User: Which surface of the target, a carrier domain-containing protein from Amycolatopsis, does this nanobody cover?

Target: MTVYERVEAMLTKAFGVEPEAISREATFDEMDLDSLAQVEFSEVLSEAFGFDLDSEEFVKLENLGELIDMLERQEARA

Starting nanobody: QVQLVETGGGLVQPGGSLRLSCTASGFTFSKNWMTWYRQAPGKQRELVAVIEPDGVTTNYTDSVRGRFTISRDNTKNMVYLQMNSLKPEDTAVYYCNVLLSSSWGQGTQVTVSS

This is the structural model for those sequences.
Amino acid sequence: MTVYERVEAMLTKAFGVEPEAISREATFDEMDLDSLAQVEFSEVLSEAFGFDLDSEEFVKLENLGELIDMLERQEARA
Amino acid sequence: QVQLVETGGGLVQPGGSLRLSCTASGFTFSKNWMTWYRQAPGKQRELVAVIEPDGVTTNYTDSVRGRFTISRDNTKNMVYLQMNSLKPEDTAVYYCNVLLSSSWGQGTQVTVSS
């Protein structure tokens, strides 16, 4: 499965995000993910991908596409 | 290395208050989200509160909203949790952390019992 497909499944299954709200351009706010949800999401991501995400990089992400690109880069380096 | 030291826990009666402190090092404290978690015996660690670098943007889990206040001092690399109106269900080991860190301190025990 692609990184995008894996992350989309997490958002829908664990966080209740409507599929229609998910796109590379979607911001976390547009997906109704507040700061608590973002912390929980970051933990789920770290566990699923098997590496620690850099917190400074995570908080600078503007949208889902940037997250996907970051995860793809880190996974390719593994 | 991320290092976190929690202090301020203790035994308190229901309705009482405690102030927890956390000293943090090994990362750029002033640019990071800081968190408090708690873990009751036999339960998973749960997120309690988060505070952003600005020191004013905060959020709380519903069970503590209105009773707990997270704060930070970026000049001292410290984060705090003021716990008021404590209940027996708040009994847990409390941990602070920085966003996305897998390193944990020893925690500080909070026991609410009459």

Model: It covers a mostly helical patch, where the target's hydrophobic L36, V39, F58 and V59 lie among serines and acidic residues. The binder's W33, L47, V50, L99 and L100 pack against it. Binder N32, Y37, N59 and S102 hydrogen-bond to target S55, E43, D34 and D52, respectively.

The complexes are modeled, and every binding outcome is a prediction drawn from them, not a measurement. Numbering runs sequentially along each chain, without an antibody scheme.

User: What do L100P and S102E do to the binder's CDR3?

Model: This mutant ranks lower than the start. Proline keeps leucine's packing on target S42, L53, S55 and F58 and adds a backbone hydrogen bond to S55. However, E102 trades a hydrogen bond to target D52 for a like charge beside it, which may repel. The binder also loses N32's bond to S55 and V50's contact with L36.

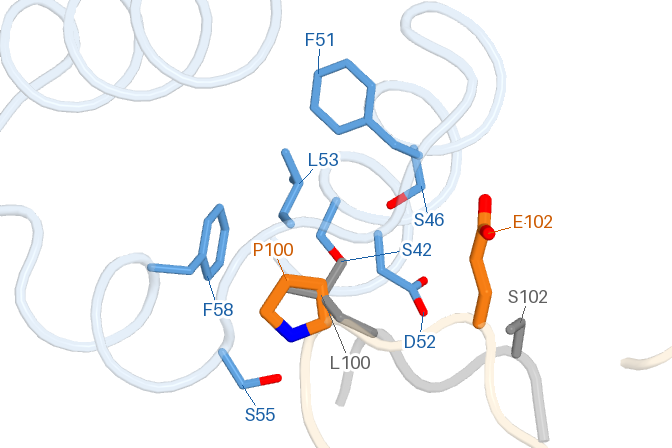
L100P and S102E near target S42, D52, S55 and F58, with old side chains gray, new ones orange and target residues blue. The close-ups each come from a single predicted structure, whose polar contacts are dashed; only those that persist from model to model count as bonds in the text.

User: What about E52N, P53T and V56I in CDR2, with S102N?

Model: They are predicted to impair binding severely. The original CDR2 residues contribute little direct contact, with E52 just grazing target S35, while S102 bonds to target D52. The mutant has no reliable placement, so the cause stays open.

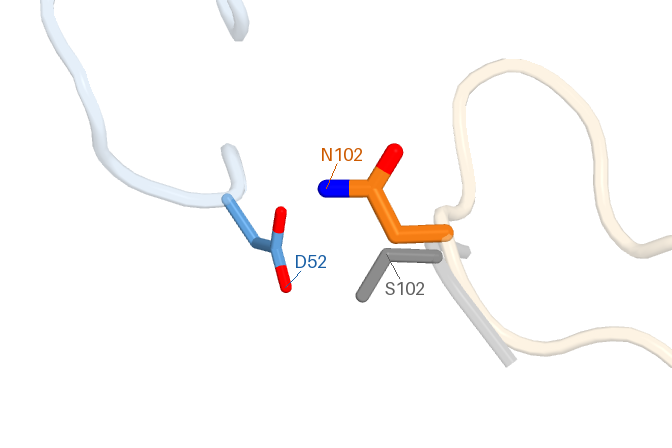
S102N beside target D52, with the mutant laid onto the earlier pose.

User: And T28D, V50L, N59R and S102R?

Model: This set ranks far lower, with no trustworthy pose. Binder V50 normally rests on target S35, L36 and V39, and N59 on D34 and L36, while T28 hardly reaches E56. Arginines might seem suited to an acidic target, but any benefit fails to show in this combination.

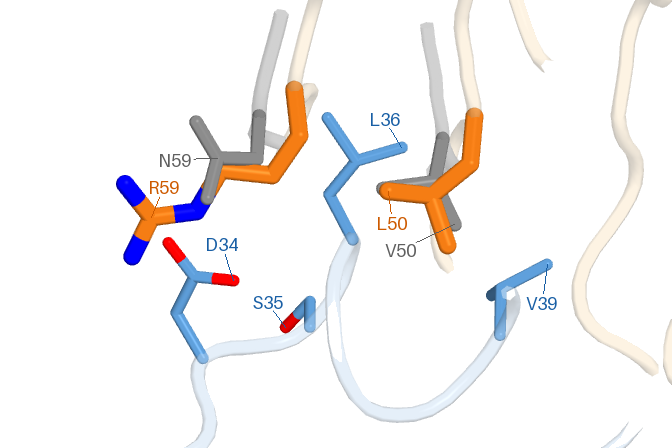
V50L and N59R near target D34, S35, L36 and V39.

User: How does N32I in CDR1 fare with L100I?

Model: The pair is expected to hurt. Isoleucine cannot make N32's side-chain hydrogen bond to target S55, and at binder position 100 it branches closer to the backbone than leucine. Either could matter, but the modeled placement is too uncertain to tell.

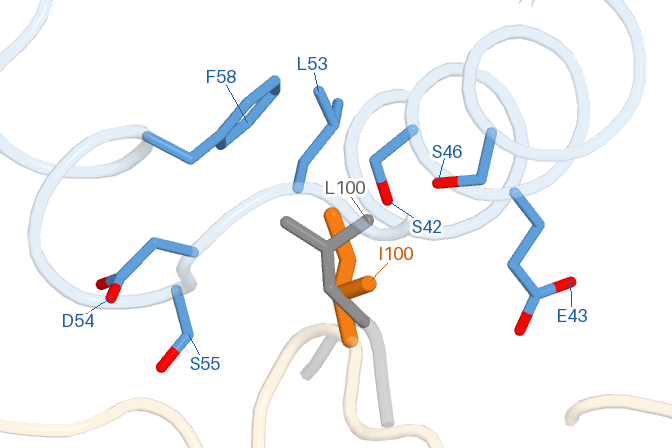
L100I among target S42, L53, S55 and F58.

User: Suppose W33V is combined with S102N.

Model: The mutant is predicted to bind more weakly. W33 in CDR1 spreads across target S35, Q38, V39 and V59, an area valine is probably too small to cover. The bond to target D52 may also suffer, and there is no dependable pose to separate the effects.

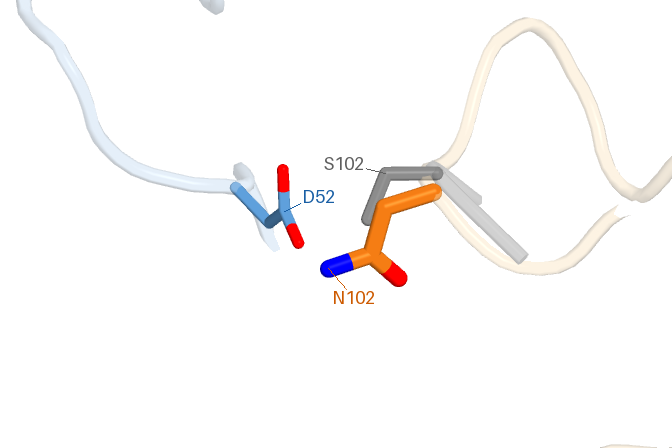
S102N and target D52, with the mutant superimposed on the earlier pose.

User: What happens with T28A, N32K, W33L and N59Q?

Model: They are predicted to be very harmful, and no clear pose emerges. The mutations remove the broad tryptophan ring and alter the asparagines that bond to target S55 and D34. Disturbing several contacts at once plausibly explains the drop.

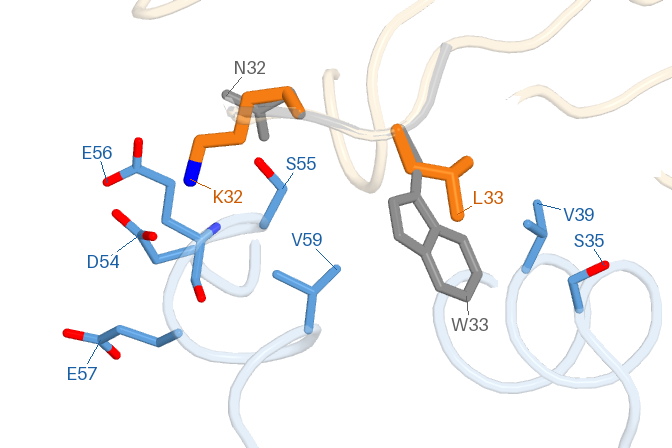
W33L and N32K near target S35, V39, S55 and V59, overlaid on the earlier pose.

User: How about V50K with L100G?

Model: That mutant ranks much lower. Lysine brings a charge to a site facing the target's hydrophobic L36 and V39, which could be costly to bury. Glycine removes the side chain lying on target L53 and F58. Without a credible pose, neither can be singled out.

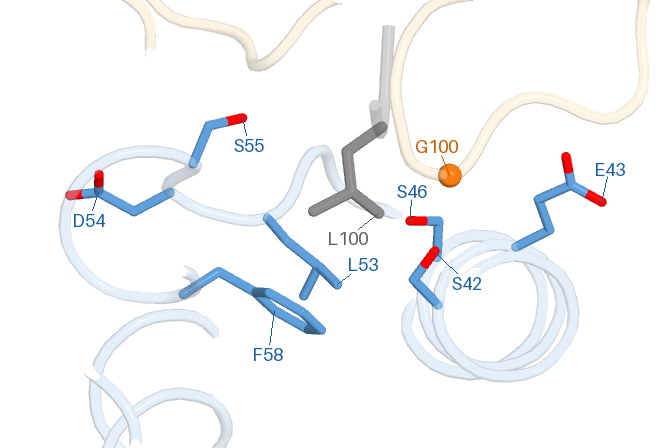
L100G near target S42, L53, S55 and F58.

User: And T28N with N59V?

Model: These are expected to hurt considerably. Binder T28 only brushes target E56, so the likelier cause is that valine cannot replace N59's hydrogen bond to target D34. That is an inference, as the mutant's placement is unresolved.

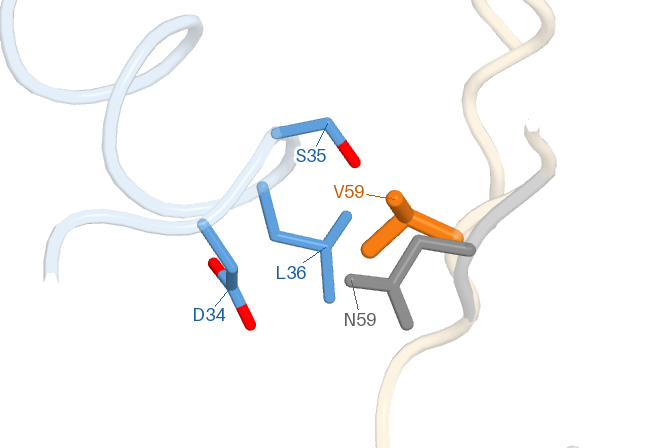
N59V by target D34, S35 and L36, with the mutant placed on the earlier pose.

User: What do V98T and L99F do in CDR3?

Model: They are predicted to improve binding, and this mutant becomes the best design so far. F99 keeps leucine's contacts with target V39, S55 and F58 and also reaches S42 and V59. The aromatic ring probably fills this patch better, while T98 makes no lasting contact.

Elsewhere, binder E52 settles against target S35, and binder T35 leaves V39. Binder N59 gives up L36 and its bond to D34, now packing on D34 and bonding to S35.

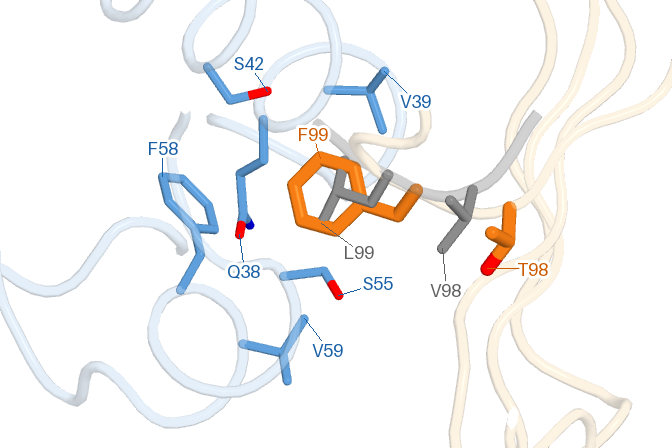
L99F and V98T near target V39, S42, S55, F58 and V59.

User: On that design, what about N59R and L100F?

Model: Much weaker binding is predicted. Arginine is far longer than the asparagine fitted against target D34 and S35, and phenylalanine is bulkier than the leucine on S42, L53 and S55. Crowding is possible, though no reliable pose confirms it.

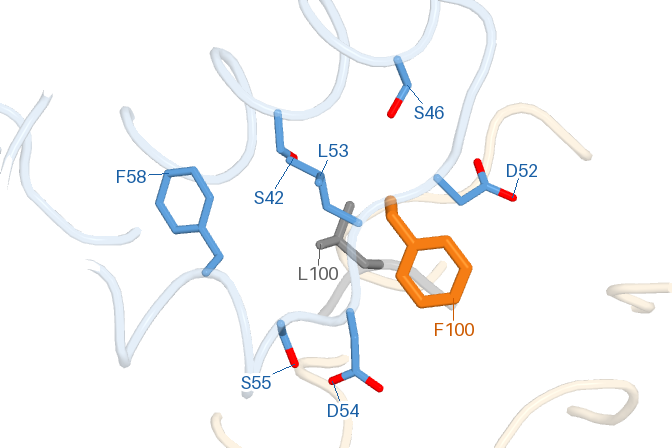
L100F among target S42, L53, S55 and F58.

User: What if CDR2 takes V50Y and E52H?

Model: The mutant ranks far below the best design so far and has no convincing placement. Both original residues touch target S35, and V50 also meets L36 and V39. Two rings may be too much for that space.

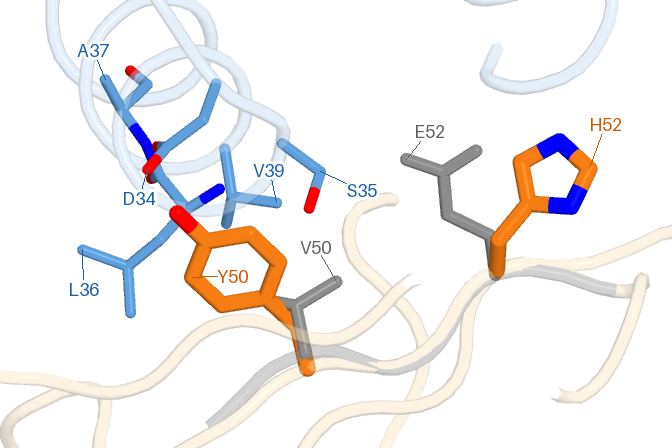
V50Y and E52H near target S35, L36 and V39, laid onto the earlier pose.

User: How do N32E and T58A fare?

Model: This mutant ranks higher and becomes the new best design so far. The mutated residues' contacts do not explain it. Binder N32, by now only grazing target S55, becomes a glutamate near the like-charged E56, and binder position 58 has no stable contact either way. New packing of binder Y37 and L100 on target E43 may contribute.

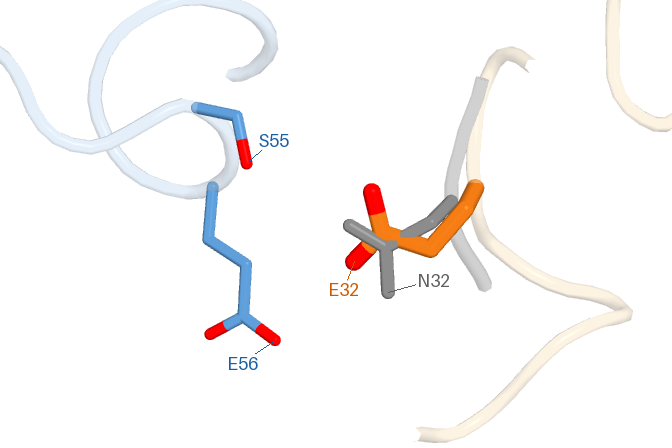
N32E beside target S55 and E56.

User: What about adding E52L and L100G?

Model: Together they are predicted to impair binding sharply. L52 scarcely reaches target S35, where glutamate packed, and G100 gives up leucine's contacts with S42, E43, L53 and S55. Binder N59 shifts from target D34 to L36, E32 bonds to S55, and T35 regains V39. Those gains apparently fall short, though the loss cannot be assigned to one mutation.

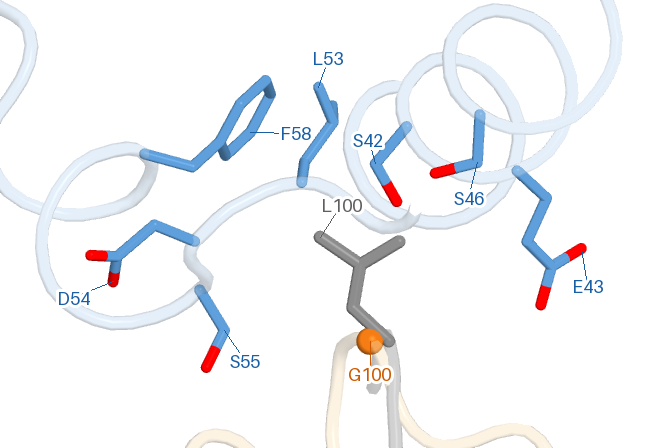
L100G amid target S42, E43, L53 and S55.

User: And W33L, V50M, E52W and L100Y together?

Model: They rank far lower. All replace residues that pack on the target, shrinking the one over V39 and V59 while enlarging those around S35 and L53. The fit is probably disrupted, and the mutant cannot be placed with confidence.

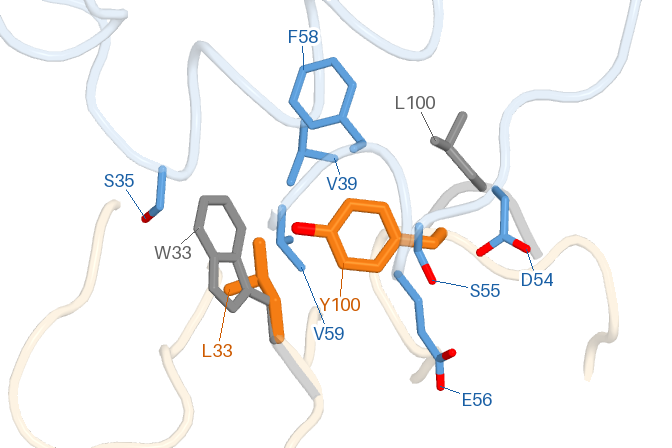
L100Y and W33L near target S35, V39, S55 and F58, superimposed on the earlier pose.

User: What is expected of N59H with F99N?

Model: The pair is expected to be very harmful. A small, polar asparagine is a poor substitute for the ring covering target V39, F58 and V59. Histidine may also disturb the contacts with target D34 and S35. No firm pose is available to check either idea.

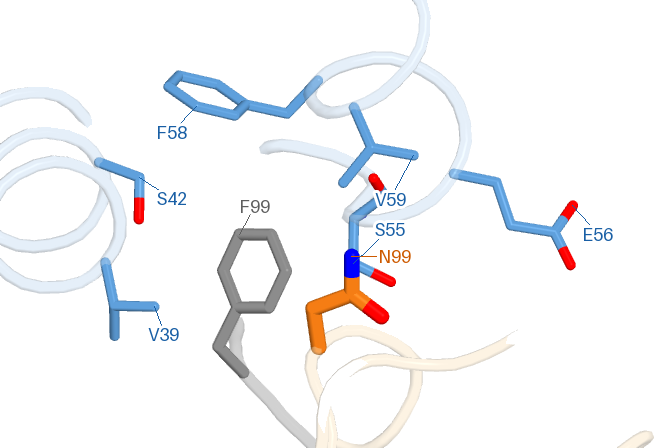
F99N facing target V39, S42, F58 and V59, overlaid on the earlier pose.

User: How about E32N, T98V, F99Y and L100G?

Model: This mutant is predicted to bind more tightly and takes over as the best design so far. Y99 keeps all of phenylalanine's packing and adds a hydrogen bond to target S42. Restoring N32 removes the like charge near target E56, though neither N32 nor V98 holds a steady contact.

G100 merely grazes target S55, and binder V50 loses V39. The tyrosine is a plausible source of the gain, but it is not isolated. Leucine at position 100 is evidently dispensable in this setting, although glycine also appears in mutants that rank far lower.

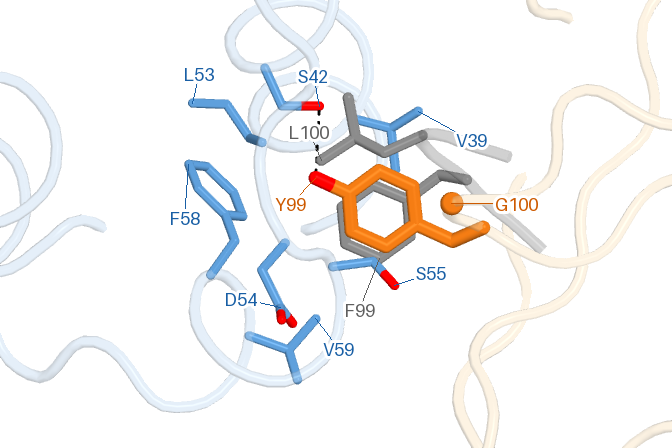
F99Y and L100G near target V39, S42, S55, F58 and V59.

User: From there, what do W33Y and V50I do?

Model: They are expected to hurt. Y33 retains only target V59, losing tryptophan's contacts with S35, Q38 and V39. I50 adds V39 to its packing on S35 and L36, but binder E52 loses the hydrogen bond and packing it has with S35 in the best design so far. The smaller ring seems unable to span the site.

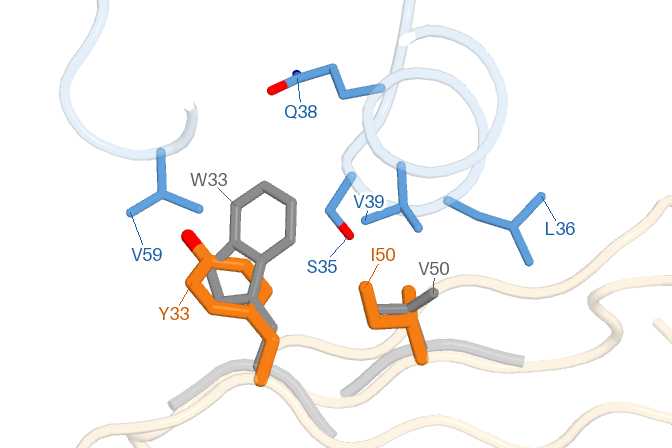
W33Y and V50I against target S35, L36, Q38, V39 and V59.

User: And V50L with G100A?

Model: The mutant ranks much lower. L50 keeps target S35 and L36 and gains V39, while A100 now packs on S55. These added contacts do not explain the drop. Crowding or a loss of glycine's backbone freedom is possible, but speculative.

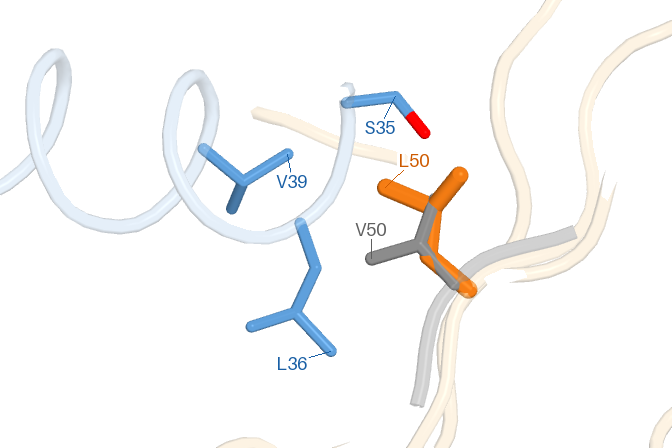
V50L beside target S35, L36 and V39.

User: What about E52D and Y99V?

Model: They are predicted to impair binding greatly. Aspartate may be too short to keep E52's bond to target S35. Valine has neither tyrosine's hydroxyl for target S42 nor its reach across V39, F58 and V59. The pose is uncertain, so both explanations are tentative.

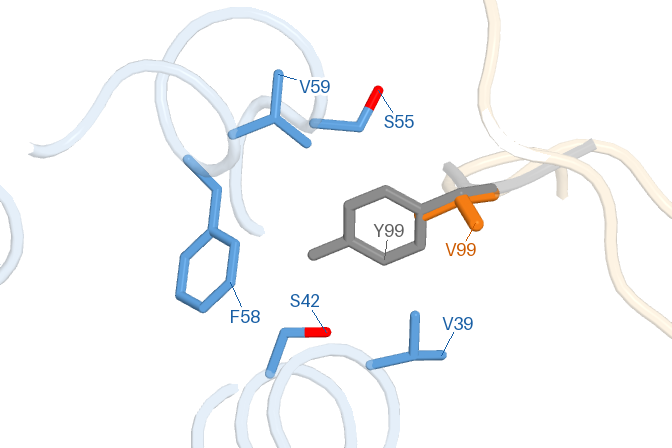
Y99V near target V39, S42, F58 and V59, with the mutant laid onto the earlier pose.

User: Which design is best overall?

Model: It is the one from the E32N, T98V, F99Y and L100G mutant. It ranks far higher than the start, has a confidently predicted interface, and differs from the start by T58A, L99Y and L100G.

Final nanobody: QVQLVETGGGLVQPGGSLRLSCTASGFTFSKNWMTWYRQAPGKQRELVAVIEPDGVTANYTDSVRGRFTISRDNTKNMVYLQMNSLKPEDTAVYYCNVYGSSSWGQGTQVTVSS

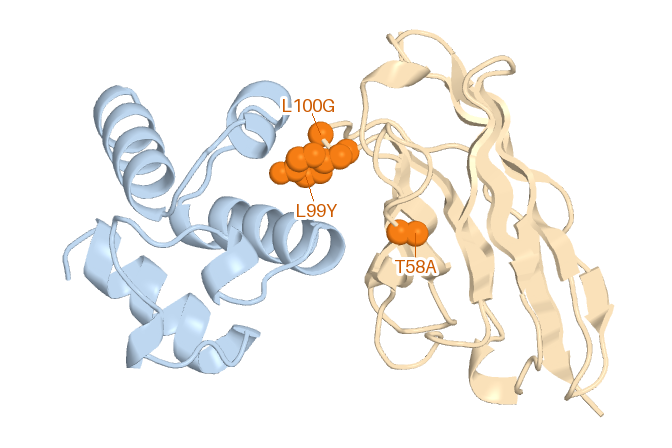
The final complex, with the target pale blue, the binder pale orange and side chains that differ from the start as orange spheres.

User: What does this target want from a binder?

Model: The predictions favor broad aromatic side chains over the target's V39 and V59. Binder W33 covers these along with S35 and Q38. Binder Y99 covers them along with S55 and F58, and hydrogen-bonds to S42.

Around target L36, they favor the aliphatic framework residue L47 and a compact V50. At the polar edges, binder E52 and N59 hydrogen-bond to target S35, N59 also packs on D34, and framework Y37 bonds to E43. Binder position 100 needs no side chain in the final setting.

They disfavor smaller residues at binder position 33, small ones at 99, larger or charged ones at 50, and replacements for E52 or N59. Extra contact alone does not ensure a higher rank, and charge is no simple guide either. Every mutant carries several mutations, so these preferences are inferred from combinations.